# Fitting a helical minibinder to a ferritin-like protein

A proline set within a helix offers a small nonpolar ring on a surface rich in glutamate and lysine. It marks the binding site on the target, a ferritin-like domain-containing protein from an Acidobacteriota bacterium. The binder is a 79-residue miniprotein that meets this site with two helices.

Target sequence: MAIKTLQEKFTHGLGDIYDAEHRFLEAQQKMLPSATAETVITALETHITETEEQIENLKQVFELLGLSAKRVSCDGAAGIVSEGNKLLKETSDVPTLADLAIVGGCSKVEHYEIASYRGLISAAETMGQADVVKLLTKNLQQEEKTAQTLEQSMPMLLKQAAQSATATA

Starting binder sequence: SNERAYFVDKTQNKIAVDEEDVERHAEIIAALNEKIAKLEAEGDKHKKLIARAKRWVEVYKGKHARKKQAIAENKALLQ

Predicted structure:
Amino acid sequence: MAIKTLQEKFTHGLGDIYDAEHRFLEAQQKMLPSATAETVITALETHITETEEQIENLKQVFELLGLSAKRVSCDGAAGIVSEGNKLLKETSDVPTLADLAIVGGCSKVEHYEIASYRGLISAAETMGQADVVKLLTKNLQQEEKTAQTLEQSMPMLLKQAAQSATATA
Amino acid sequence: SNERAYFVDKTQNKIAVDEEDVERHAEIIAALNEKIAKLEAEGDKHKKLIARAKRWVEVYKGKHARKKQAIAENKALLQ
Repeated sequence: MAIKTLQEKFTHGLGDIYDAEHRFLEAQQKMLPSATAETVITALETHITETEEQIENLKQVFELLGLSAKRVSCDGAAGIVSEGNKLLKETSDVPTLADLAIVGGCSKVEHYEIASYRGLISAAETMGQADVVKLLTKNLQQEEKTAQTLEQSMPMLLKQAAQSATATA
Repeated sequence: SNERAYFVDKTQNKIAVDEEDVERHAEIIAALNEKIAKLEAEGDKHKKLIARAKRWVEVYKGKHARKKQAIAENKALLQ
């Protein structure tokens, strides 16, 4: 259980983000049936495809390092998914709120992944792993773009939800 | 020998991973079909959502079938 080298910590971190990507892929796939707004559905469809590519890029990283692709249970990802599922259930009767729950959860996912990939990239650079850096950077760039898109869409979705409540009252 | 033992272990691991994917794909298909049924029960106002959900059902049916085929092929290699 003890991690004693930078290489061991890096390998553990690869397994952690590999697990996180699988958990986030499953969560997004399960949320897709609950999305209503076209912008939210499109965001989920796009991000599901990108997450599948990111998992394949991680498999290539493991292969470059001569390692088996092995998941290391990611408690952070499990917690984010659990919170997202709970809020989606609690908002399921109000489509605008359910859409906000989905986008908010996805935004948390992206920022969790951005932090993780930046740490892994810095470690890979320090260890002189140029090809690994390239693959991880591809994943990071996709996550940064998705995070920006989700953040830019949030004000409009919030206004729609607020207008729905005002109209009902 | 060691090469044979390595091959068997690698193939068994691939089967196990693919079996997990098969179950996950089935769950997603079931959830999408449930949404489609609920939307159809609400009349004609959800045609776009139904069409998108049906496309995803076909995508996951394809993924599901490919994984089942891969499992069958790898099990045959171990006989």

All structures and effects on binding are computed rather than measured, and reflect how a structure prediction model judges the interface. Each step makes one or more substitutions in the parent sequence, the best design so far, and is compared with it.

## Step 1: Leu32Pro

Leu32, in the binder's first helix, rests against target Pro33. Replacing it with proline is predicted to destabilize the complex, and the parent sequence stays. No reliable pose emerges. Proline lacks a backbone amide hydrogen, so it probably disrupts the helix.

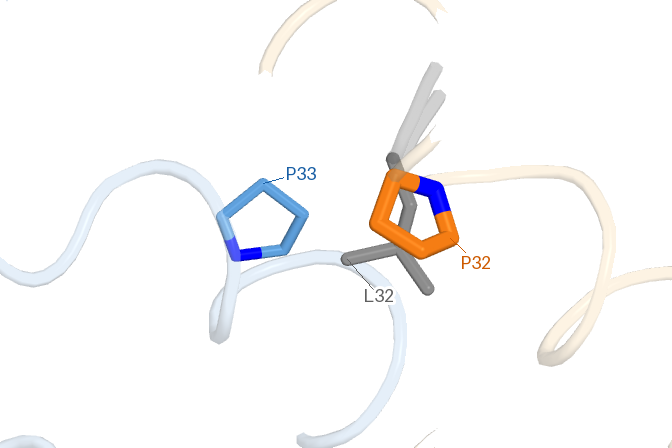
Leu32Pro beside target Pro33, with the old side chain gray, the new one orange and the target blue. The close-ups each come from a single predicted structure, whose polar contacts are dashed; the discussion ignores those that don't recur across predictions.

## Step 2: Tyr60Thr

From the binder's second helix, Tyr60 lies against target Gln29 and hydrogen-bonds to it. Threonine leaves predicted stability about the same and is not adopted. The variant cannot be placed with confidence, so this is weak evidence that the ring is dispensable.

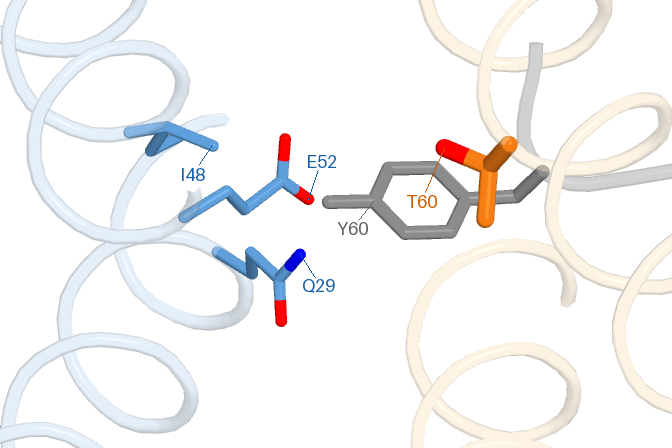
Tyr60Thr with target Gln29, Ile48 and Glu52.

## Step 3: Trp56His

Binder Trp56, also in the second helix, contacts target Leu32, Glu45 and Ile48 and hydrogen-bonds to Glu45. The substitution is predicted to stabilize the complex greatly, and it enters the parent sequence.

His56 keeps the Leu32 and Glu45 contacts, including the hydrogen bond, but gives up Ile48. Elsewhere, binder Arg52 loses its salt bridge to target Glu38, and binder Asp21 nears the like-charged target Glu26. These changes do not explain the gain, though a smaller polar ring may fit more comfortably beside a carboxylate.

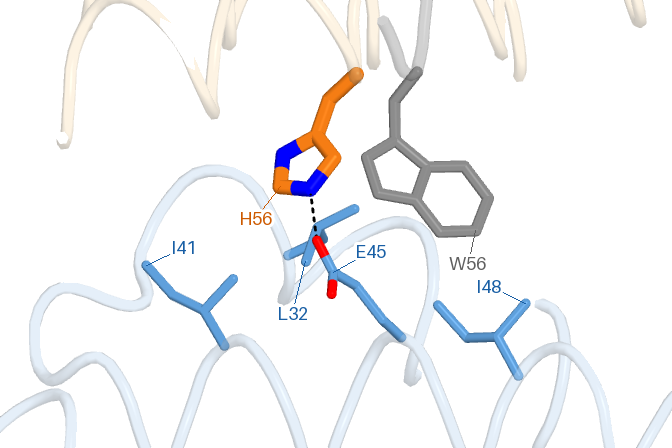
Trp56His with target Leu32, Ile41, Glu45 and Ile48.

## Step 4: Tyr6Asn and His56Phe

Binder Tyr6, early in the first helix, has no lasting target contact, while His56 meets target Leu32 and Glu45. Together the substitutions are predicted to destabilize the complex severely, and both are dropped.

The binder takes a different pose, with Asn6 unengaged and Phe56 touching only Glu45. Phenylalanine cannot supply the hydrogen bond that tryptophan and histidine both make. That is a plausible cause, although neither substitution is tested alone.

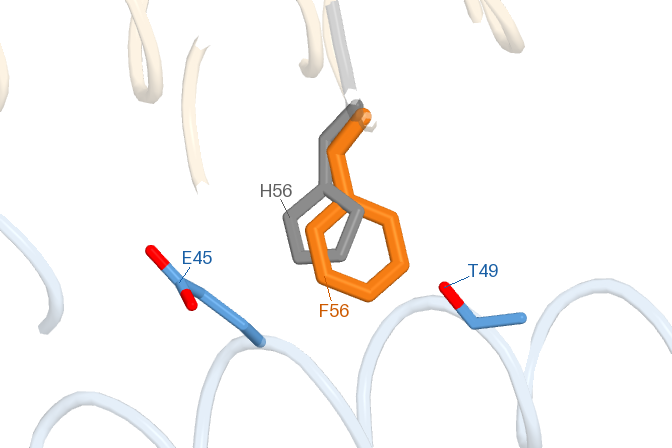
His56Phe with target Glu45 and Thr49, the old binder laid onto the new pose.

## Step 5: Ile28Asn and Arg52Ser

Ile28 in the binder's first helix lies against target Gln29 and Lys30. Arg52 in the second touches target Ile41, hydrogen-bonds to Thr42 and forms a salt bridge with Glu45. A large destabilization is predicted, so the parent sequence stands.

In an altered pose, Asn28 hydrogen-bonds to target Gln29 and Glu52, while Ser52 only grazes Glu45. Losing arginine's reach and charge probably hurts, but losing the nonpolar side chain at position 28 may contribute too.

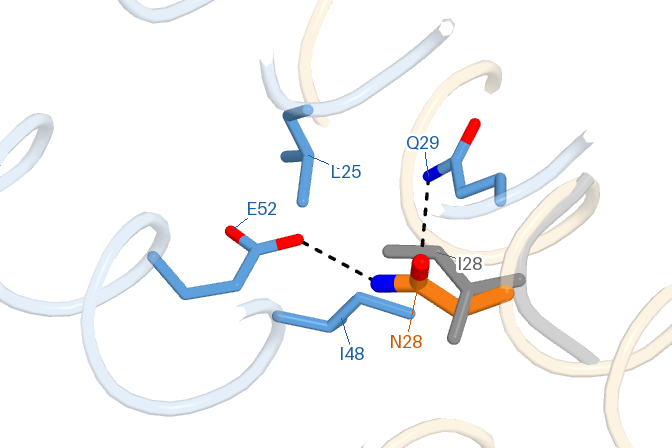
Ile28Asn with target Leu25, Gln29, Ile48 and Glu52, the old binder superimposed on the new pose.

## Step 6: Arg24Thr

Arg24, in the binder's first helix, contacts target Glu26 and Lys30, with a salt bridge to Glu26 and a hydrogen bond to Gln29. Predicted stability is essentially unchanged, and arginine stays.

Thr24 retains only the Lys30 contact. However, binder Tyr60 gains a hydrogen bond to Gln29 and binder Asp21 no longer lies near Glu26, which may offset the losses.

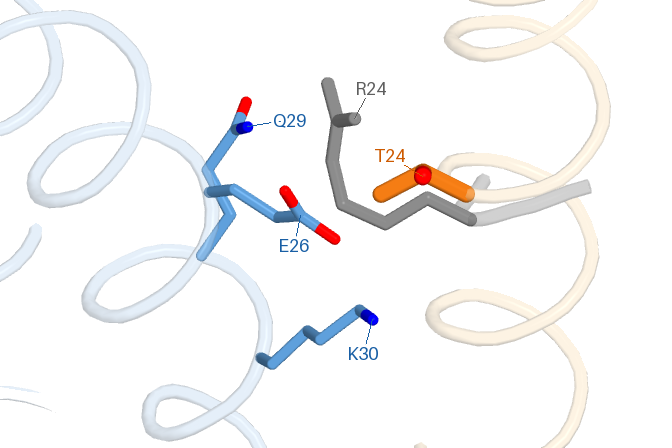
Arg24Thr with target Glu26, Gln29 and Lys30.

## Step 7: Ile28Leu and Leu49Val

Binder Ile28 meets target Gln29 and Lys30, while Leu49 in the second helix brushes target Thr36 and Ile41. This pair is predicted to destabilize the complex strongly and is discarded.

The pose shifts. Leu28 touches Gln29 and Pro33, Val49 has no steady partner, and binder Arg24 loses its Gln29 hydrogen bond and Lys30 contact. Leucine's different branching may displace the helix, though a role for Val49 cannot be excluded.

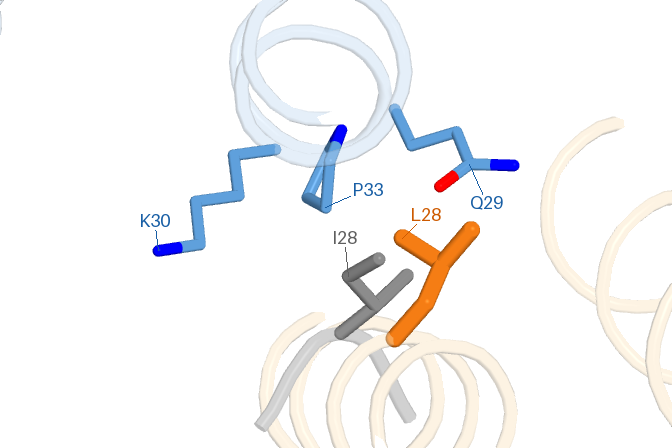
Ile28Leu with target Gln29, Lys30 and Pro33.

## Step 8: Ile28Val

This substitution trims one carbon from binder Ile28, where it faces target Gln29 and Lys30. It is predicted neither to stabilize nor to destabilize the complex appreciably, and the parent sequence is retained.

Val28 touches Gln29 alone. Binder Glu27 gains a salt bridge to Lys30, while His56 loses its close packing against target Glu45. Valine branches at the beta carbon, as isoleucine does, which may explain why it is tolerated.

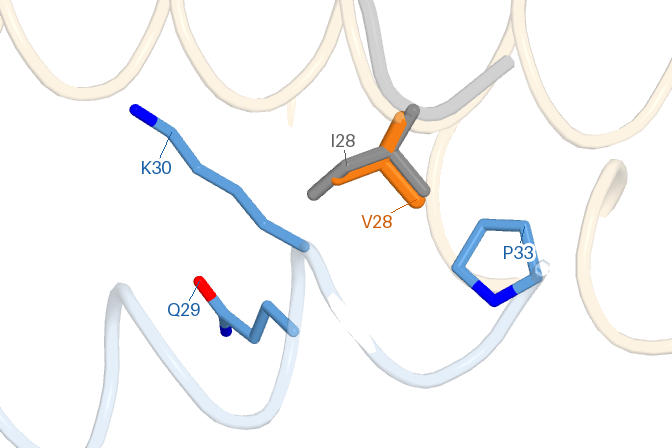
Ile28Val with target Gln29, Lys30 and Pro33.

## Step 9: Asn74Leu

Asn74 lies late in the binder's second helix, with no persistent target contact. The prediction is about level, and leucine is not carried forward. Although binder Arg52 regains its salt bridge to target Glu38, Leu74 remains outside the interface, so its chemistry probably matters little.

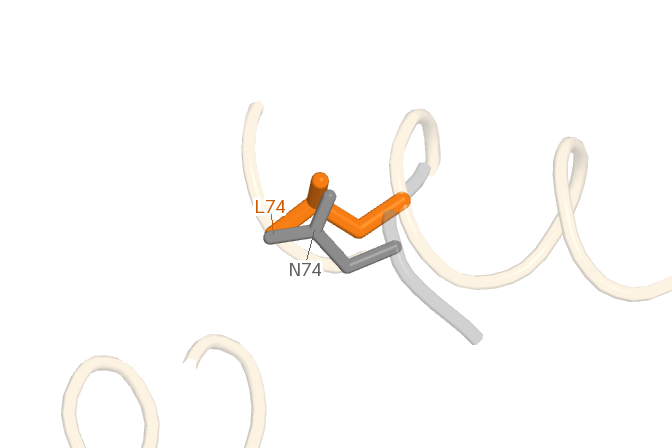
Asn74Leu, with no target residue close enough to draw.

## Step 10: Leu32Phe

Binder Leu32 sits against target Pro33. An aromatic ring here is predicted to destabilize the complex, so leucine remains. Phe32 reaches both Pro33 and the target's own Leu32, and binder Arg52 again pairs with target Glu38. The added contacts do not account for the loss; the ring may be too bulky for this spot.

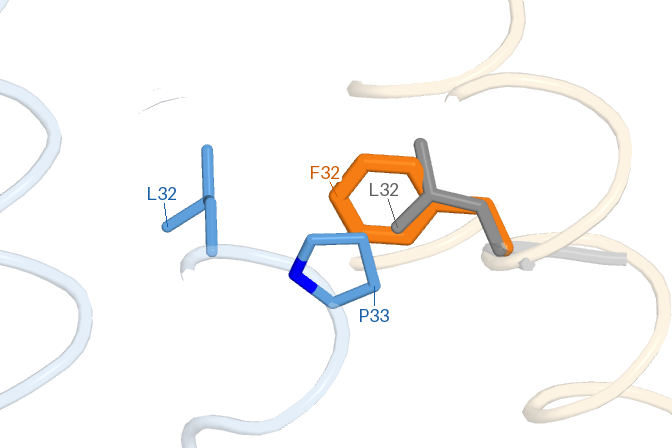
Leu32Phe with target Leu32 and Pro33.

## Step 11: Ala31Val

The neighbouring binder residue, Ala31, also touches target Pro33. With valine the complex is predicted to be less stable, and alanine is kept.

Val31 still meets Pro33, but binder Lys35 no longer rests on that ring. The larger side chain may crowd the lysine out, a cost that the returning salt bridge from binder Arg52 to target Glu38 apparently does not repay.

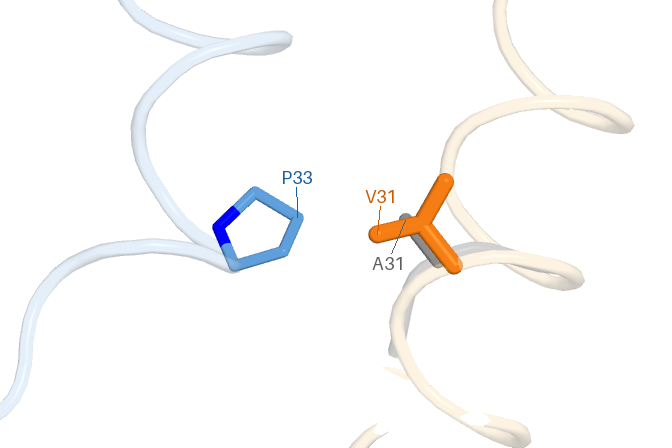
Ala31Val beside target Pro33.

## Step 12: Lys14Gln and Ile28Val

Lys14, in the binder's first helix, has no steady partner, and Ile28 contacts target Gln29 and Lys30. The combination is predicted to stabilize the complex, and both substitutions join the parent sequence.

Val28 touches Gln29, and Gln14 hydrogen-bonds to target Lys59. The start of the helix now engages a target loop: binder Tyr6 meets Leu67, while binder Asp9 hydrogen-bonds to Ser68 and forms a salt bridge with Lys70. Because Ile28Val alone is neutral in step 8, the gain points to Gln14, alone or with valine. It plausibly replaces repulsion between two lysines with a hydrogen bond.

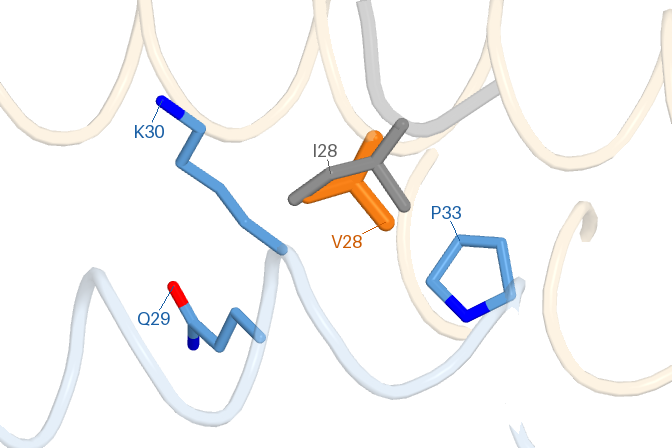
Ile28Val beside target Gln29, Lys30 and Pro33.

## Step 13: Asp9Leu and Glu27Val

In the binder's first helix, Asp9 engages target Ser68 and Lys70, and Glu27 lightly contacts target Lys30. Making both nonpolar is predicted to destabilize the complex, and neither change is kept.

Neither new residue finds a steady partner. Binder Tyr6, Asn13 and Gln14 also lose their respective contacts with target Leu67, Lys70 and Lys59. This suggests that Asp9 anchors that end of the helix, although the two substitutions are not separated.

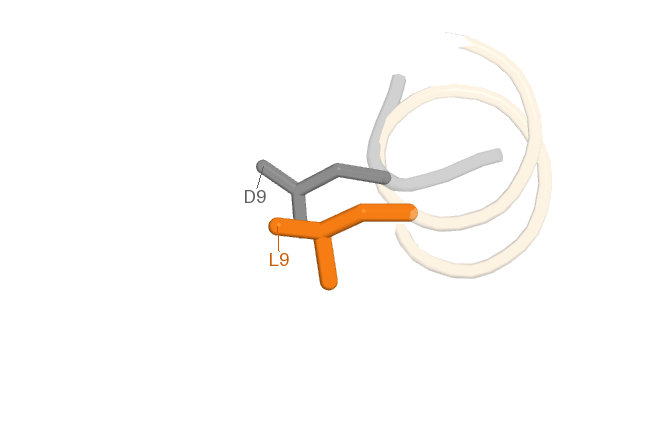
Asp9Leu, the old binder laid onto the new pose, with no target residue near enough to draw.

## Step 14: Arg24Lys

In the current parent sequence, binder Arg24 lies against target Glu26 and Lys30. Lysine is predicted to destabilize the complex and is set aside.

Lys24 forms a salt bridge with Glu26 but leaves Lys30, and binder Tyr6 and Asp9 lose their loop contacts. One local charge pair seems insufficient to compensate for a poorer fit along the helix.

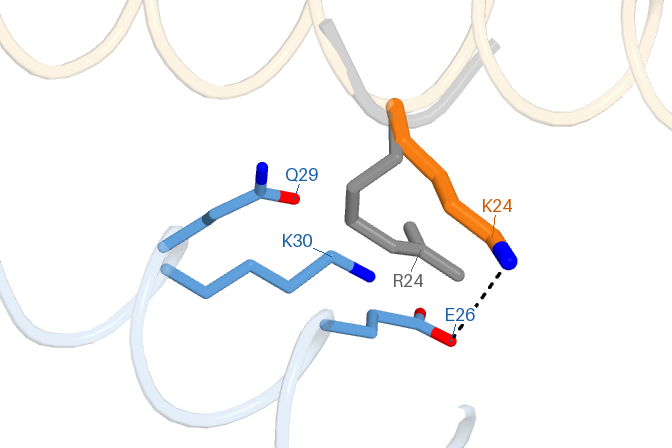
Arg24Lys with target Glu26, Gln29 and Lys30.

## Step 15: Arg24Thr

Binder Arg24, still against target Glu26 and Lys30, becomes threonine as in step 6, now alongside Gln14 and Val28. Here the substitution is predicted to stabilize the complex, and it is adopted.

Thr24 contacts Glu26, Gln29 and Lys30, and binder Val28 also reaches Lys30, though binder Glu20 approaches the like-charged Glu26. A short side chain may let the helix settle closer once Gln14 and Val28 are present, which would explain why the same substitution is neutral without them.

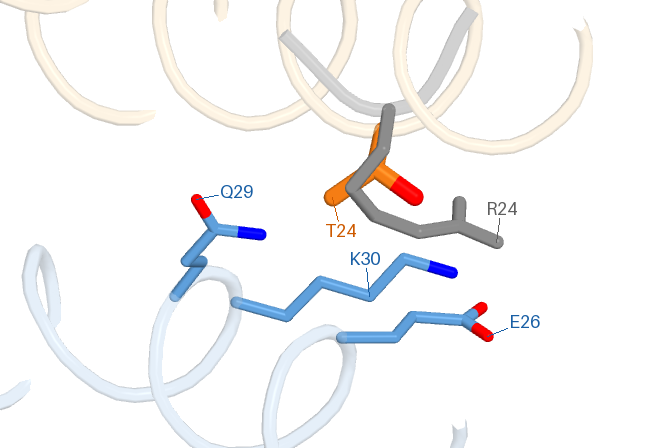
Arg24Thr beside target Glu26, Gln29 and Lys30.

## What the target wants from a binder

The best design carries Lys14Gln, Arg24Thr, Ile28Val and Trp56His, and its complex is predicted to be far more stable than the starting one.

Final binder sequence: SNERAYFVDKTQNQIAVDEEDVETHAEVIAALNEKIAKLEAEGDKHKKLIARAKRHVEVYKGKHARKKQAIAENKALLQ

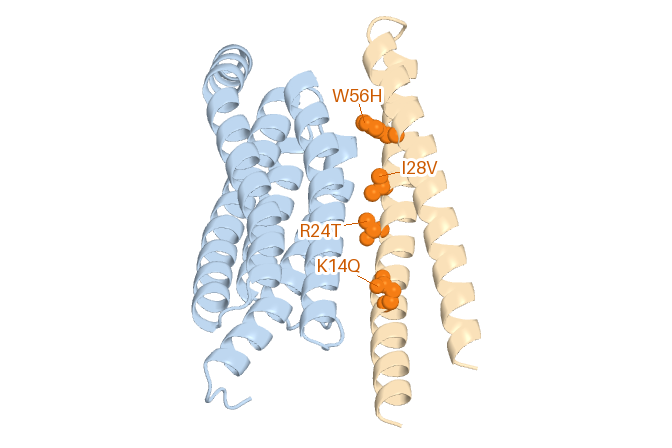
The whole final complex, with the target pale blue, the binder pale orange and side chains that differ from the start as orange spheres.

On the binder's first helix, the predictions favor compact side chains at the center of the site: Thr24 and a beta-branched residue at 28 against target Gln29 and Lys30, then Ala31 and Leu32 around target Pro33. Binder Lys35 hydrogen-bonds to the nearby target backbone. Near the start of the helix, they favor polar partners, with Asp9 facing target Ser68 and a neutral Gln14 facing target Lys59.

On the second helix, the favored arrangement is a small hydrogen-bonding ring at 56 beside target Glu45, and a long, positive Arg52 spanning target Glu38 and Glu45. Binder Tyr60 covers target Gln29 and Leu32, and binder Lys63 pairs with target Glu52.

The predictions disfavor proline at 32, extra bulk at 31 or 32, and lysine at 24. Less certainly, because the evidence comes from paired substitutions, they also disfavor leucine or asparagine at 28 and the removal of polar contacts at 9, 52 and 56.